Target, protein GrpE from Actinomycetes (possibly one domain of it): MADLDNLRKRYARELDRERTTERSRVAGAWLPIVDNLERAISHAGDQSDAVLDGLRGILEQALQVLEQFGYPRDAQAGVPFDPERHEVVGVVDQPDTTPGTVVEVVRPGYGDGSRQLRPAAVVVSRRGE
Starting binder, a 63-residue minibinder: MSREELERAKEELIRLALKAVREEGDPELARKFLRIAEAVMDKNLPEKTFLFYVSVFEELKAQ

The predicted pose of the binder on its target:
Amino acid sequence: MADLDNLRKRYARELDRERTTERSRVAGAWLPIVDNLERAISHAGDQSDAVLDGLRGILEQALQVLEQFGYPRDAQAGVPFDPERHEVVGVVDQPDTTPGTVVEVVRPGYGDGSRQLRPAAVVVSRRGE
Amino acid sequence: MSREELERAKEELIRLALKAVREEGDPELARKFLRIAEAVMDKNLPEKTFLFYVSVFEELKAQ
């Protein structure tokens, strides 16, 4: 009886790991589609019509689904650089800012640091030369 | 710095970061060192970005 219980626990753990891996693979495959939708909406600027409002709603639903799977959107500037959440794609001299601060997010990340589907692509500040 | 000097510096930071991963008992900090090593392995990493990662590594080591 103890051997059967240990086998059940091991099987449950293996199944959960496989589900987590597949979840991240599927979510990751959707990210280019979400990026393209967000880019299309941003090109419209502040325009408002029924189609654009509908597309913004679809984007919000997609972001909520990603968050529910454990991959919240991260596009926050003004925070310290964190190598678990951010990938540096640019460095600028900004003497008014504490060095190592995220000054711009050029592509949103998805994750909470520990479960990171994709890091945010960021521009960071450095000490001026 | 010269291209050769930059490549040697990148290899050294990778070595130091991976050593820090092995020696670090705190798994959260070890993951940060691992991320630095991974980022610096990009052969197209610009010098300014590499120097930024050096400063991050030094700050983490001071903790």
């Amino acid at each position: 009886m103890a051997d059967l219980d240990n086998l059940r626990k091991r099987y449950a753990r293996e199944l959960d790991r496989e589900r987590t891996t597949e979840r991240s693979r599927v979510a990751g495959a959707w990210l280019p589609i979400v990026d393209n939708l967000e880019r299309a909406i941003s090109h419209a600027g502040d325009q408002s019509d029924a189609v654009l409002d509908g597309l913004r709603g679809i984007l919000e639903q997609a972001l909520q689904v990603l968050e529910q799977f454990g991959y919240p959107r991260d596009a926050q500037a003004g925070v310290p650089f964190d190598p678990e959440r951010h990938e540096v794609v640019g460095v600028v001299d900004q003497p008014d800012t504490t060095p190592g601060t995220v000054v711009e997010v050029v592509r949103p990340g998805y994750g909470d640091g520990s479960r990171q589907l994709r890091p945010a692509a960021v521009v960071v500040s450095r000490r001026g030369e | 710095m010269s291209r050769e000097e930059l490549e040697r510096a990148k290899e050294e930071l990778i070595r130091l970061a991976l050593k820090a991963v092995r020696e670090e008992g705190d798994p959260e900090l070890a993951r940060k060192f691992l991320r630095i090593a991974e980022a610096v392995m990009d052969k197209n990493l610009p010098e300014k970005t590499f120097l930024f990662y050096v400063s991050v590594f030094e700050e983490l080591k001071a903790q």

GrpE is the nucleotide exchange factor that works with the chaperone DnaK. Everything below, the structures as well as the effects on binding, comes from computation; nobody has measured any of it here.

The site combines strand residues (H86 to V88, G90, V91, G100, V124, S125) with loops (F81 to E84, V89, G113, S114, Q116, R126, R127). It has a greasy patch around F81, V88 and V124, acidic residues at D82 and E84, and basic ones at R126 and R127. The binder covers it with two helices. On helix 2, R31 and K32 form salt bridges with E84 and D82, R35 lies against P83 and E84, and E28 sits near E84 with the same charge. On helix 3, T49, F52, Y53 and V56 cover the greasy patch, while K48 lies against R126, also like charge near like. Each mutant below is compared with the running best, which at first is the starting binder.

### R31→L/K48→L

Two replacements swap a positive charge for a greasy side chain. The binder's R31, on helix 2, contacts the target's E84 and forms a salt bridge with it. K48, on helix 3, rests on the target's R126 despite the matching charge.

With R31→L/K48→L, the predicted affinity of the binder for the target falls, and the running best stays as it is. The model gives no reliable placement for either leucine. Leucine can't replace R31's salt bridge, which probably hurts, but the pair doesn't show how much each replacement contributes.

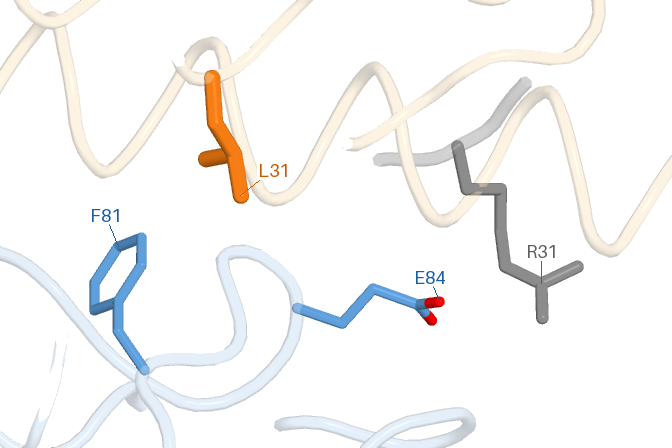
Close-up of R31→L laid onto the earlier design's pose, with the old side chain gray, the new one orange and target residues F81 and E84 blue. Throughout, dashed lines are the polar contacts of just the one model drawn; the discussion ignores those that don't recur across predictions.

### F52→H

F52 sits on helix 3, and its ring contacts the target's F81, V88, G100 and V124. The replacement keeps a ring but makes it smaller and more polar.

Summary for F52→H: a predicted setback, so it isn't carried forward. The histidine has no dependable pose, so its contacts can't be read. A likely reason is that a more polar ring suits these mostly greasy neighbors less well.

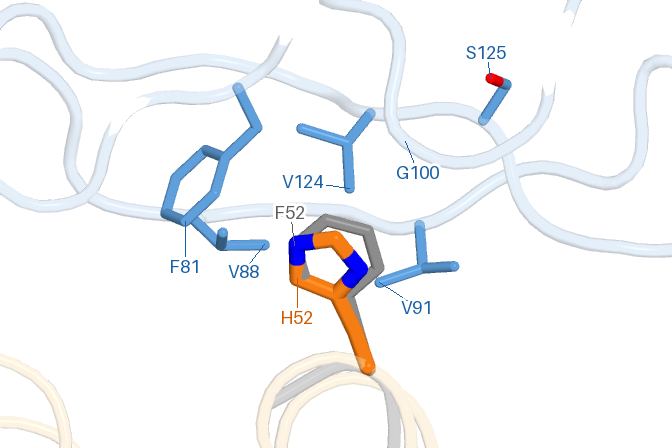
Close-up of F52→H laid onto the earlier design's pose, with target residues F81, V88, V91, G100, V124 and S125.

### Y53→L

Next door on helix 3, Y53 lies against the target's F81 and V88. Leucine stays greasy but gives up the aromatic ring and the hydroxyl.

Note on Y53→L: predicted binding goes down, and the running best is kept. The modelled position of L53 is too uncertain to interpret. The result fits a site that uses tyrosine's larger aromatic surface, though that is an inference.

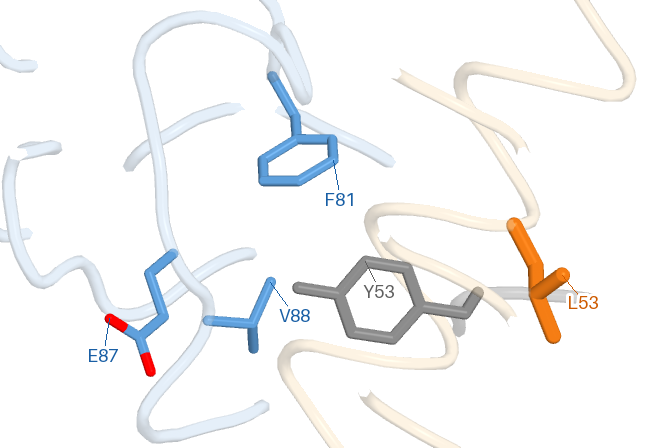
Close-up of Y53→L laid onto the earlier design's pose, with target residues F81, E87 and V88.

### T49→G

T49, on helix 3, touches the target's V88. Glycine removes the side chain altogether.

Under T49→G, binding to the target is predicted to be worse, and the replacement is dropped. No trustworthy pose comes with it. Glycine has no side chain to offer V88 and also tends to loosen helices, so either effect could contribute.

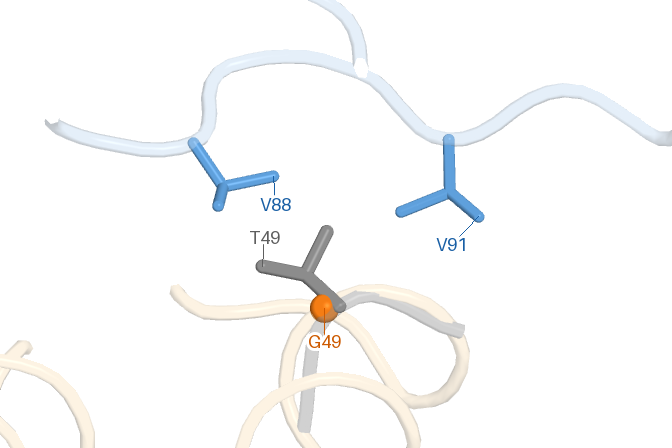
Close-up of T49→G laid onto the earlier design's pose, with target residues V88 and V91.

### Y53→A

This mutant returns to Y53 and its contacts with the target's F81 and V88, this time cutting the side chain back to a single methyl group.

The interaction between the target and the Y53→A variant suffers, according to the prediction, and the running best doesn't change. A53 isn't placed with confidence. Alanine is too small to cover what tyrosine covers, which agrees with the leucine result.

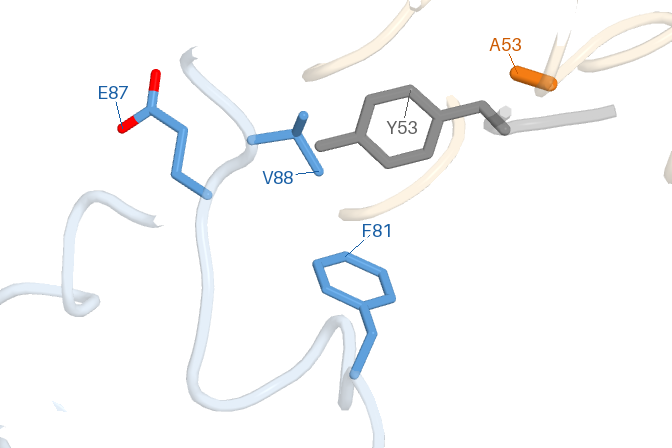
Close-up of Y53→A laid onto the earlier design's pose, with target residues F81, E87 and V88.

### K48→D

K48 appears again, now alone. In the running best this lysine lies against the target's R126, positive beside positive. Aspartate is shorter and reverses the charge.

Annotation for the binder: K48→D makes it bind the target far better, as predicted, and becomes the new running best. D48 itself makes only slight contact with V91 and R126. Elsewhere, R31 now also touches S114, F52 reaches R127, and S55 hydrogen-bonds to R127. Swapping a like charge for an opposite one near R126 is the probable benefit.

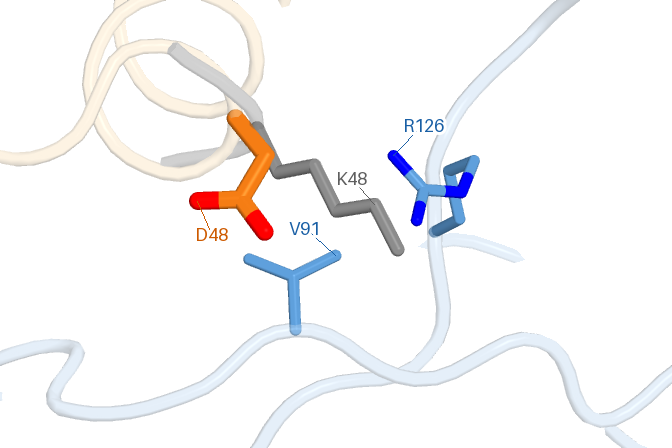
Close-up of K48→D, with target residues V91 and R126.

### V21→T/E28→K

V21 is on helix 1 and has no steady contact with the target. E28, on helix 2, is near the target's E84, negative beside negative. The replacements are a more polar side chain at 21 and a reversed charge at 28.

With V21→T/E28→K, the predicted affinity of the binder for the target rises, and both replacements are carried forward. T21 still makes no steady contact, while K28 forms a salt bridge with E84. That new charge pairing is a plausible cause, but the pair leaves the credit unassigned.

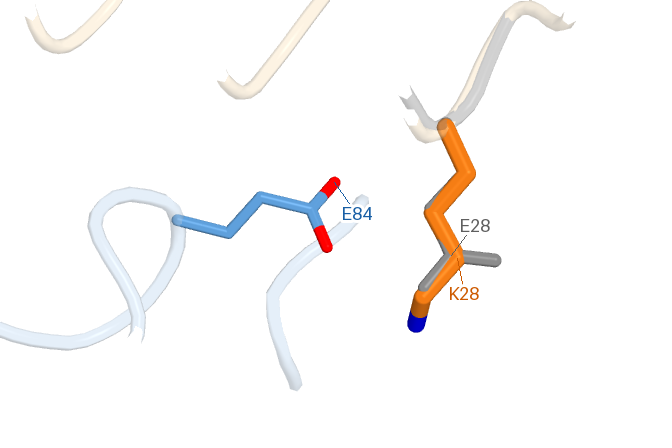
Close-up of E28→K, with the old binder laid onto the new pose and target residue E84.

### E11→I

E11 is on helix 1, away from the main site, where it touches the target's L4. Isoleucine trades its charge for a branched greasy side chain.

Summary for E11→I: a large predicted setback, so the running best stands. Oddly, I11 touches more of the target (L4, L7 and Y11), and the binder's E4 and E7 gain contacts with M1, L4 and R8. The binder's I36 loses its contact with P83. The contacts don't account for so large a drop.

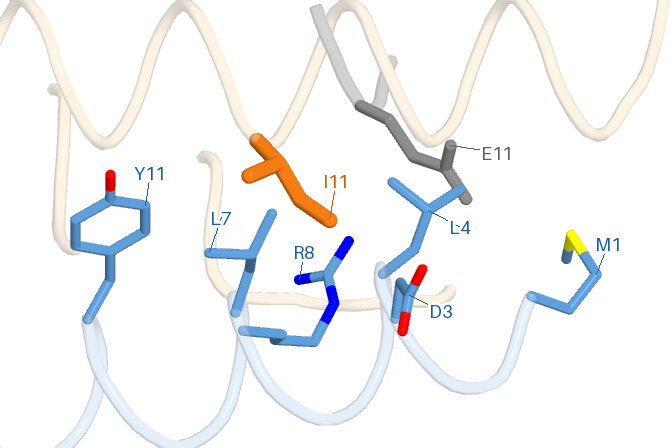
Close-up of E11→I, with target residues M1, D3, L4, L7, R8 and Y11.

### F52→S

In the running best, F52 contacts the target's F81, V88, G100, V124 and R127. Serine is small and polar.

Note on F52→S: predicted binding goes down, and by a lot, so F52 stays. The serine's pose is unreliable. Losing a large greasy ring at this patch is the simplest explanation, and it fits the histidine result too.

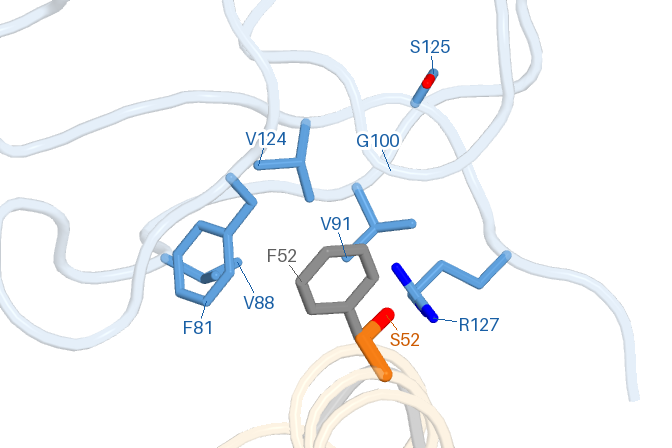
Close-up of F52→S laid onto the earlier design's pose, with target residues F81, V88, V91, G100, V124, S125 and R127.

### R22→K/K28→E

R22, on helix 1, has no steady contact with the target, and its replacement keeps the charge. K28, which forms a salt bridge with the target's E84, goes back to the original glutamate.

Under R22→K/K28→E, binding to the target is predicted to be essentially unaffected, and the running best is retained. K22 makes no steady contact either, and E28 again faces E84 with the same charge. The salt bridge from K28 may therefore be worth little, unless R22→K hides a cost.

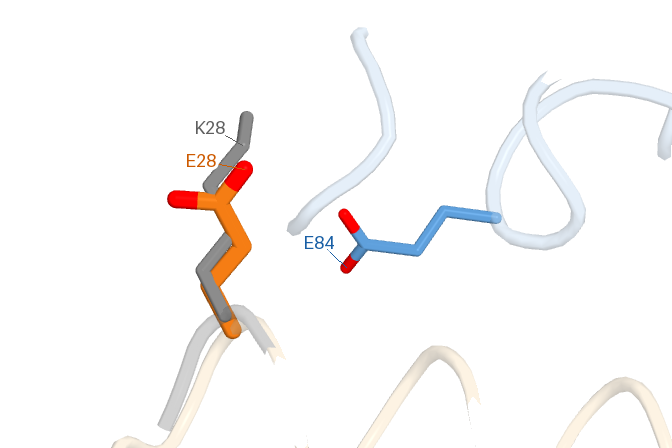
Close-up of K28→E, with target residue E84.

### T49→I

T49 still touches the target's V88. Isoleucine is also branched, but larger and fully greasy.

The interaction between the target and the T49→I variant benefits, in the model's estimate, and this becomes the new running best. I49 contacts both V88 and V89. The salt bridge between the binder's K28 and E84 disappears, yet the prediction still improves. More greasy surface against two valines is the likely reason.

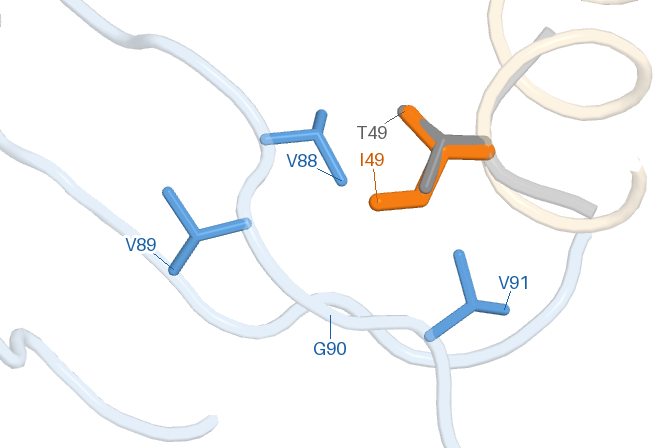
Close-up of T49→I, with target residues V88, V89, G90 and V91.

### Y53→V

In the running best, Y53 contacts the target's F81 and V88, and its side chain hydrogen-bonds to the backbone of V88. Valine can do neither the aromatic nor the polar part of that job.

Annotation for the binder: Y53→V makes it bind the target far worse, by prediction, so the tyrosine remains. V53 can't be placed reliably. Together with leucine and alanine, this suggests that a smaller greasy side chain is a poor substitute here.

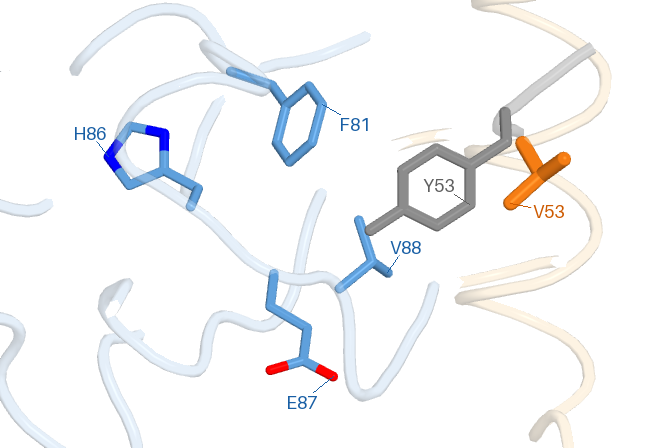
Close-up of Y53→V laid onto the earlier design's pose, with target residues F81, H86, E87 and V88.

### V56→T

V56, on helix 3, touches the target's F81, P83 and R127. Threonine has a similar size and adds a hydroxyl.

With V56→T, the predicted affinity of the binder for the target stays about where it was, and the running best is kept. T56 still contacts F81 and P83 and hydrogen-bonds to R127, and the backbone of F52 gains a hydrogen bond to R127. The polar gains may offset a little lost greasy contact.

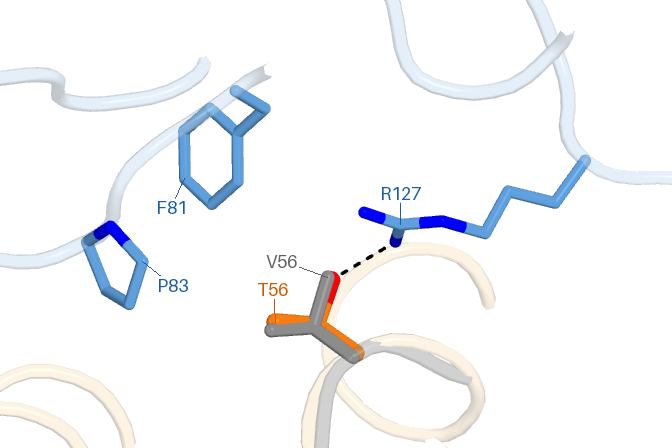
Close-up of V56→T, with target residues F81, P83 and R127.

### K28→S/K32→R

Both positions are on helix 2. K28 now has only marginal contact with the target's E84. K32 forms salt bridges with D82 and E84 and lies against P83 and E84.

Summary for K28→S/K32→R: a roughly neutral change in the prediction, not carried forward. S28 hydrogen-bonds to E84, and R32 reproduces the contacts of K32. Since arginine keeps the positive charge, little change at 32 is unsurprising.

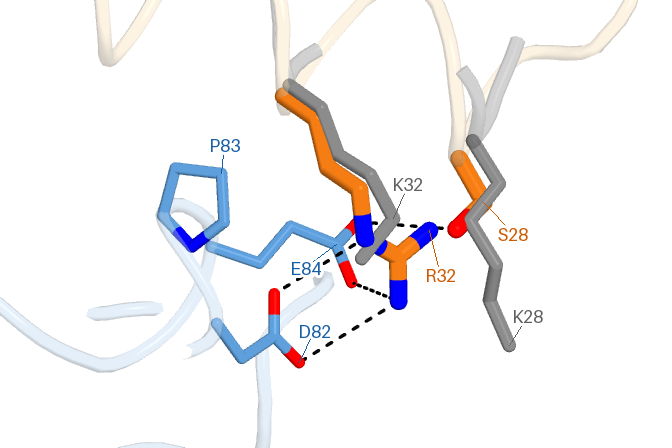
Close-up of K32→R and K28→S, with target residues D82, P83 and E84.

### S55→D

S55, on helix 3, touches the target's R127 and hydrogen-bonds to it. Aspartate brings a negative charge.

Note on S55→D: predicted binding stays about put, and the running best keeps its serine. D55 still lies against R127, but the hydrogen bond is gone. The attraction between opposite charges may make up for that loss.

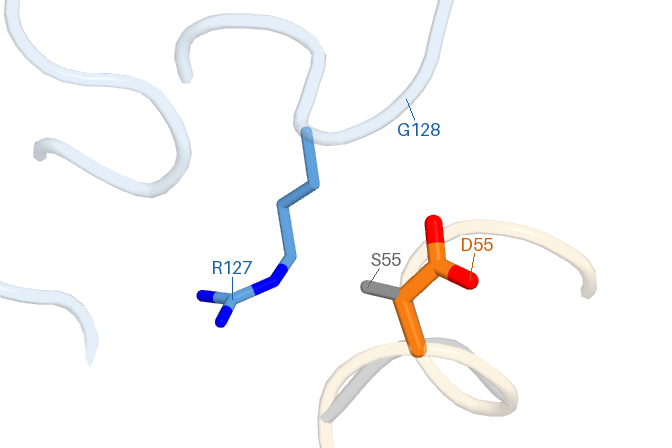
Close-up of S55→D, with the old binder laid onto the new pose and target residues R127 and G128.

### I49→W/S55→Q

I49 contacts the target's V88 and V89, and S55 touches and hydrogen-bonds to R127. Both replacements are larger.

Under I49→W/S55→Q, binding to the target is predicted to be far worse, and neither replacement is kept. Neither new side chain has a credible pose. Excess bulk is a reasonable suspect, but nothing here separates the tryptophan from the glutamine.

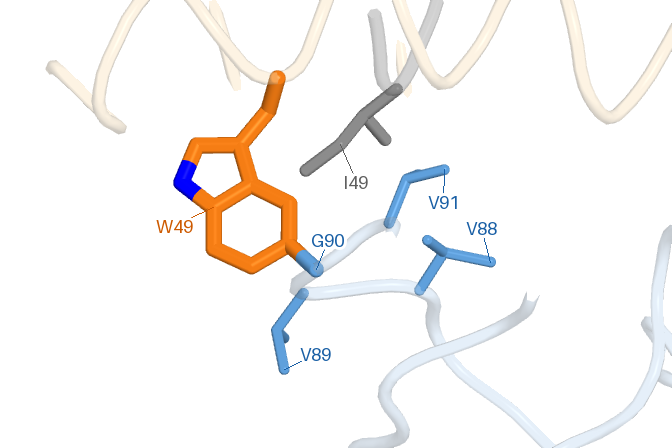
Close-up of I49→W, with target residues V88, V89, G90 and V91.

### D48→Y/E59→W

D48 makes slight contact with the target's V91 and R126. E59, further along helix 3, forms a salt bridge with R127. Both replacements exchange a negative charge for a large aromatic side chain.

The interaction between the target and the D48→Y/E59→W variant suffers badly, the prediction says, and the running best holds. Neither aromatic is positioned with confidence. Two negative charges near two arginines are lost at once, which probably matters, though the share of each is unclear.

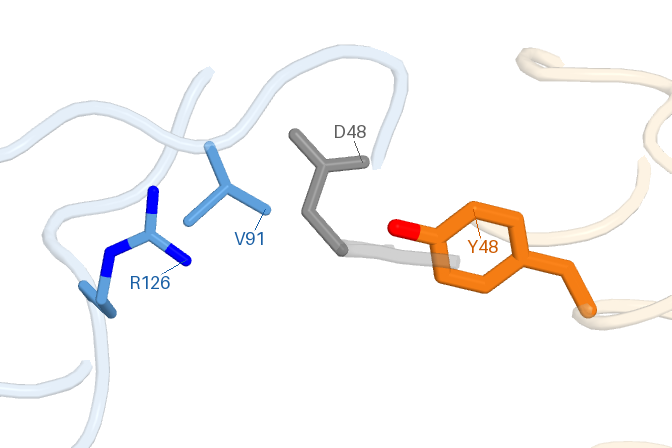
Close-up of D48→Y laid onto the earlier design's pose, with target residues V91 and R126.

### E59→L

Here E59 and its salt bridge with the target's R127 are tested alone. Leucine is greasy and uncharged.

Annotation for the binder: E59→L makes it bind the target far worse, again a prediction, so E59 stays. L59 has no clear pose. Leucine can't pair with R127, and losing that charge is the likely problem.

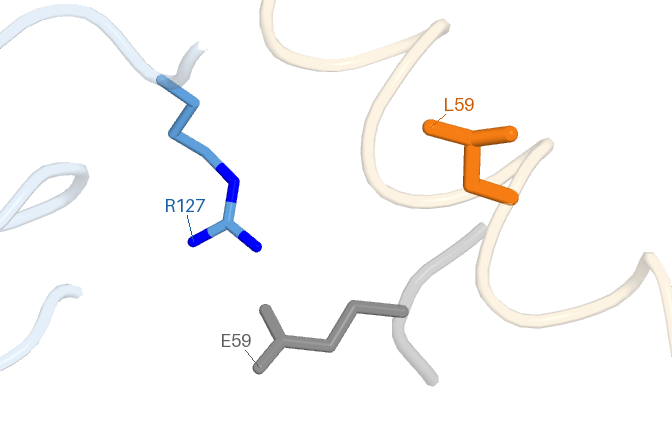
Close-up of E59→L laid onto the earlier design's pose, with target residue R127.

### What this target wants from a binder

The overall best is the starting binder with V21→T, E28→K, K48→D and T49→I, predicted to bind far better than the start. Whether it really binds is unknown.

Final binder: MSREELERAKEELIRLALKATREEGDPKLARKFLRIAEAVMDKNLPEDIFLFYVSVFEELKAQ

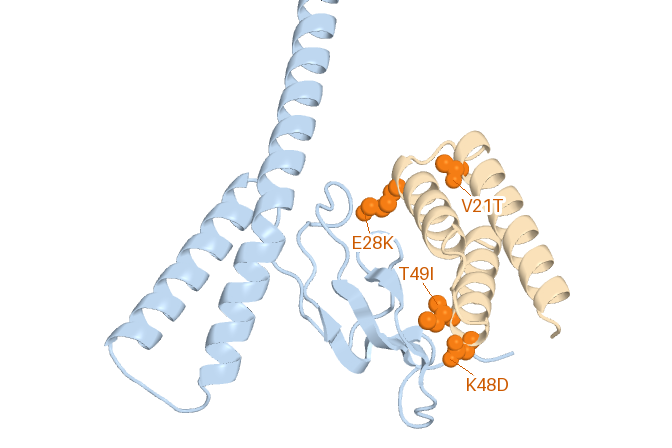
The whole final complex, with the target pale blue, the binder pale orange and the side chains that differ from the start as orange spheres.

The predictions favor a greasy, partly aromatic center on helix 3. Position 52 wants phenylalanine against F81, V88, G100 and V124; histidine and serine both lose. Position 53 wants tyrosine, since leucine, alanine and valine all fall short. Position 49 favors a mid-sized greasy side chain against V88 and V89: isoleucine beats threonine, glycine loses, and tryptophan is suspect but was tried only alongside S55→Q. Position 56 accepts valine or threonine.

Near R126 and R127, the predictions favor negative charge. Aspartate at 48 is far better than lysine, and glutamate at 59 shouldn't give way to leucine. Position 55 tolerates serine or aspartate.

Facing D82 and E84, helix 2 calls for positive charge at 31 and 32, though R31 was replaced only together with K48, and K32 only by arginine, alongside K28→S. R35 contacts P83 but was never varied. Position 28 looks forgiving. Avoid isoleucine at 11: touching more of the target did not bring better predicted binding there.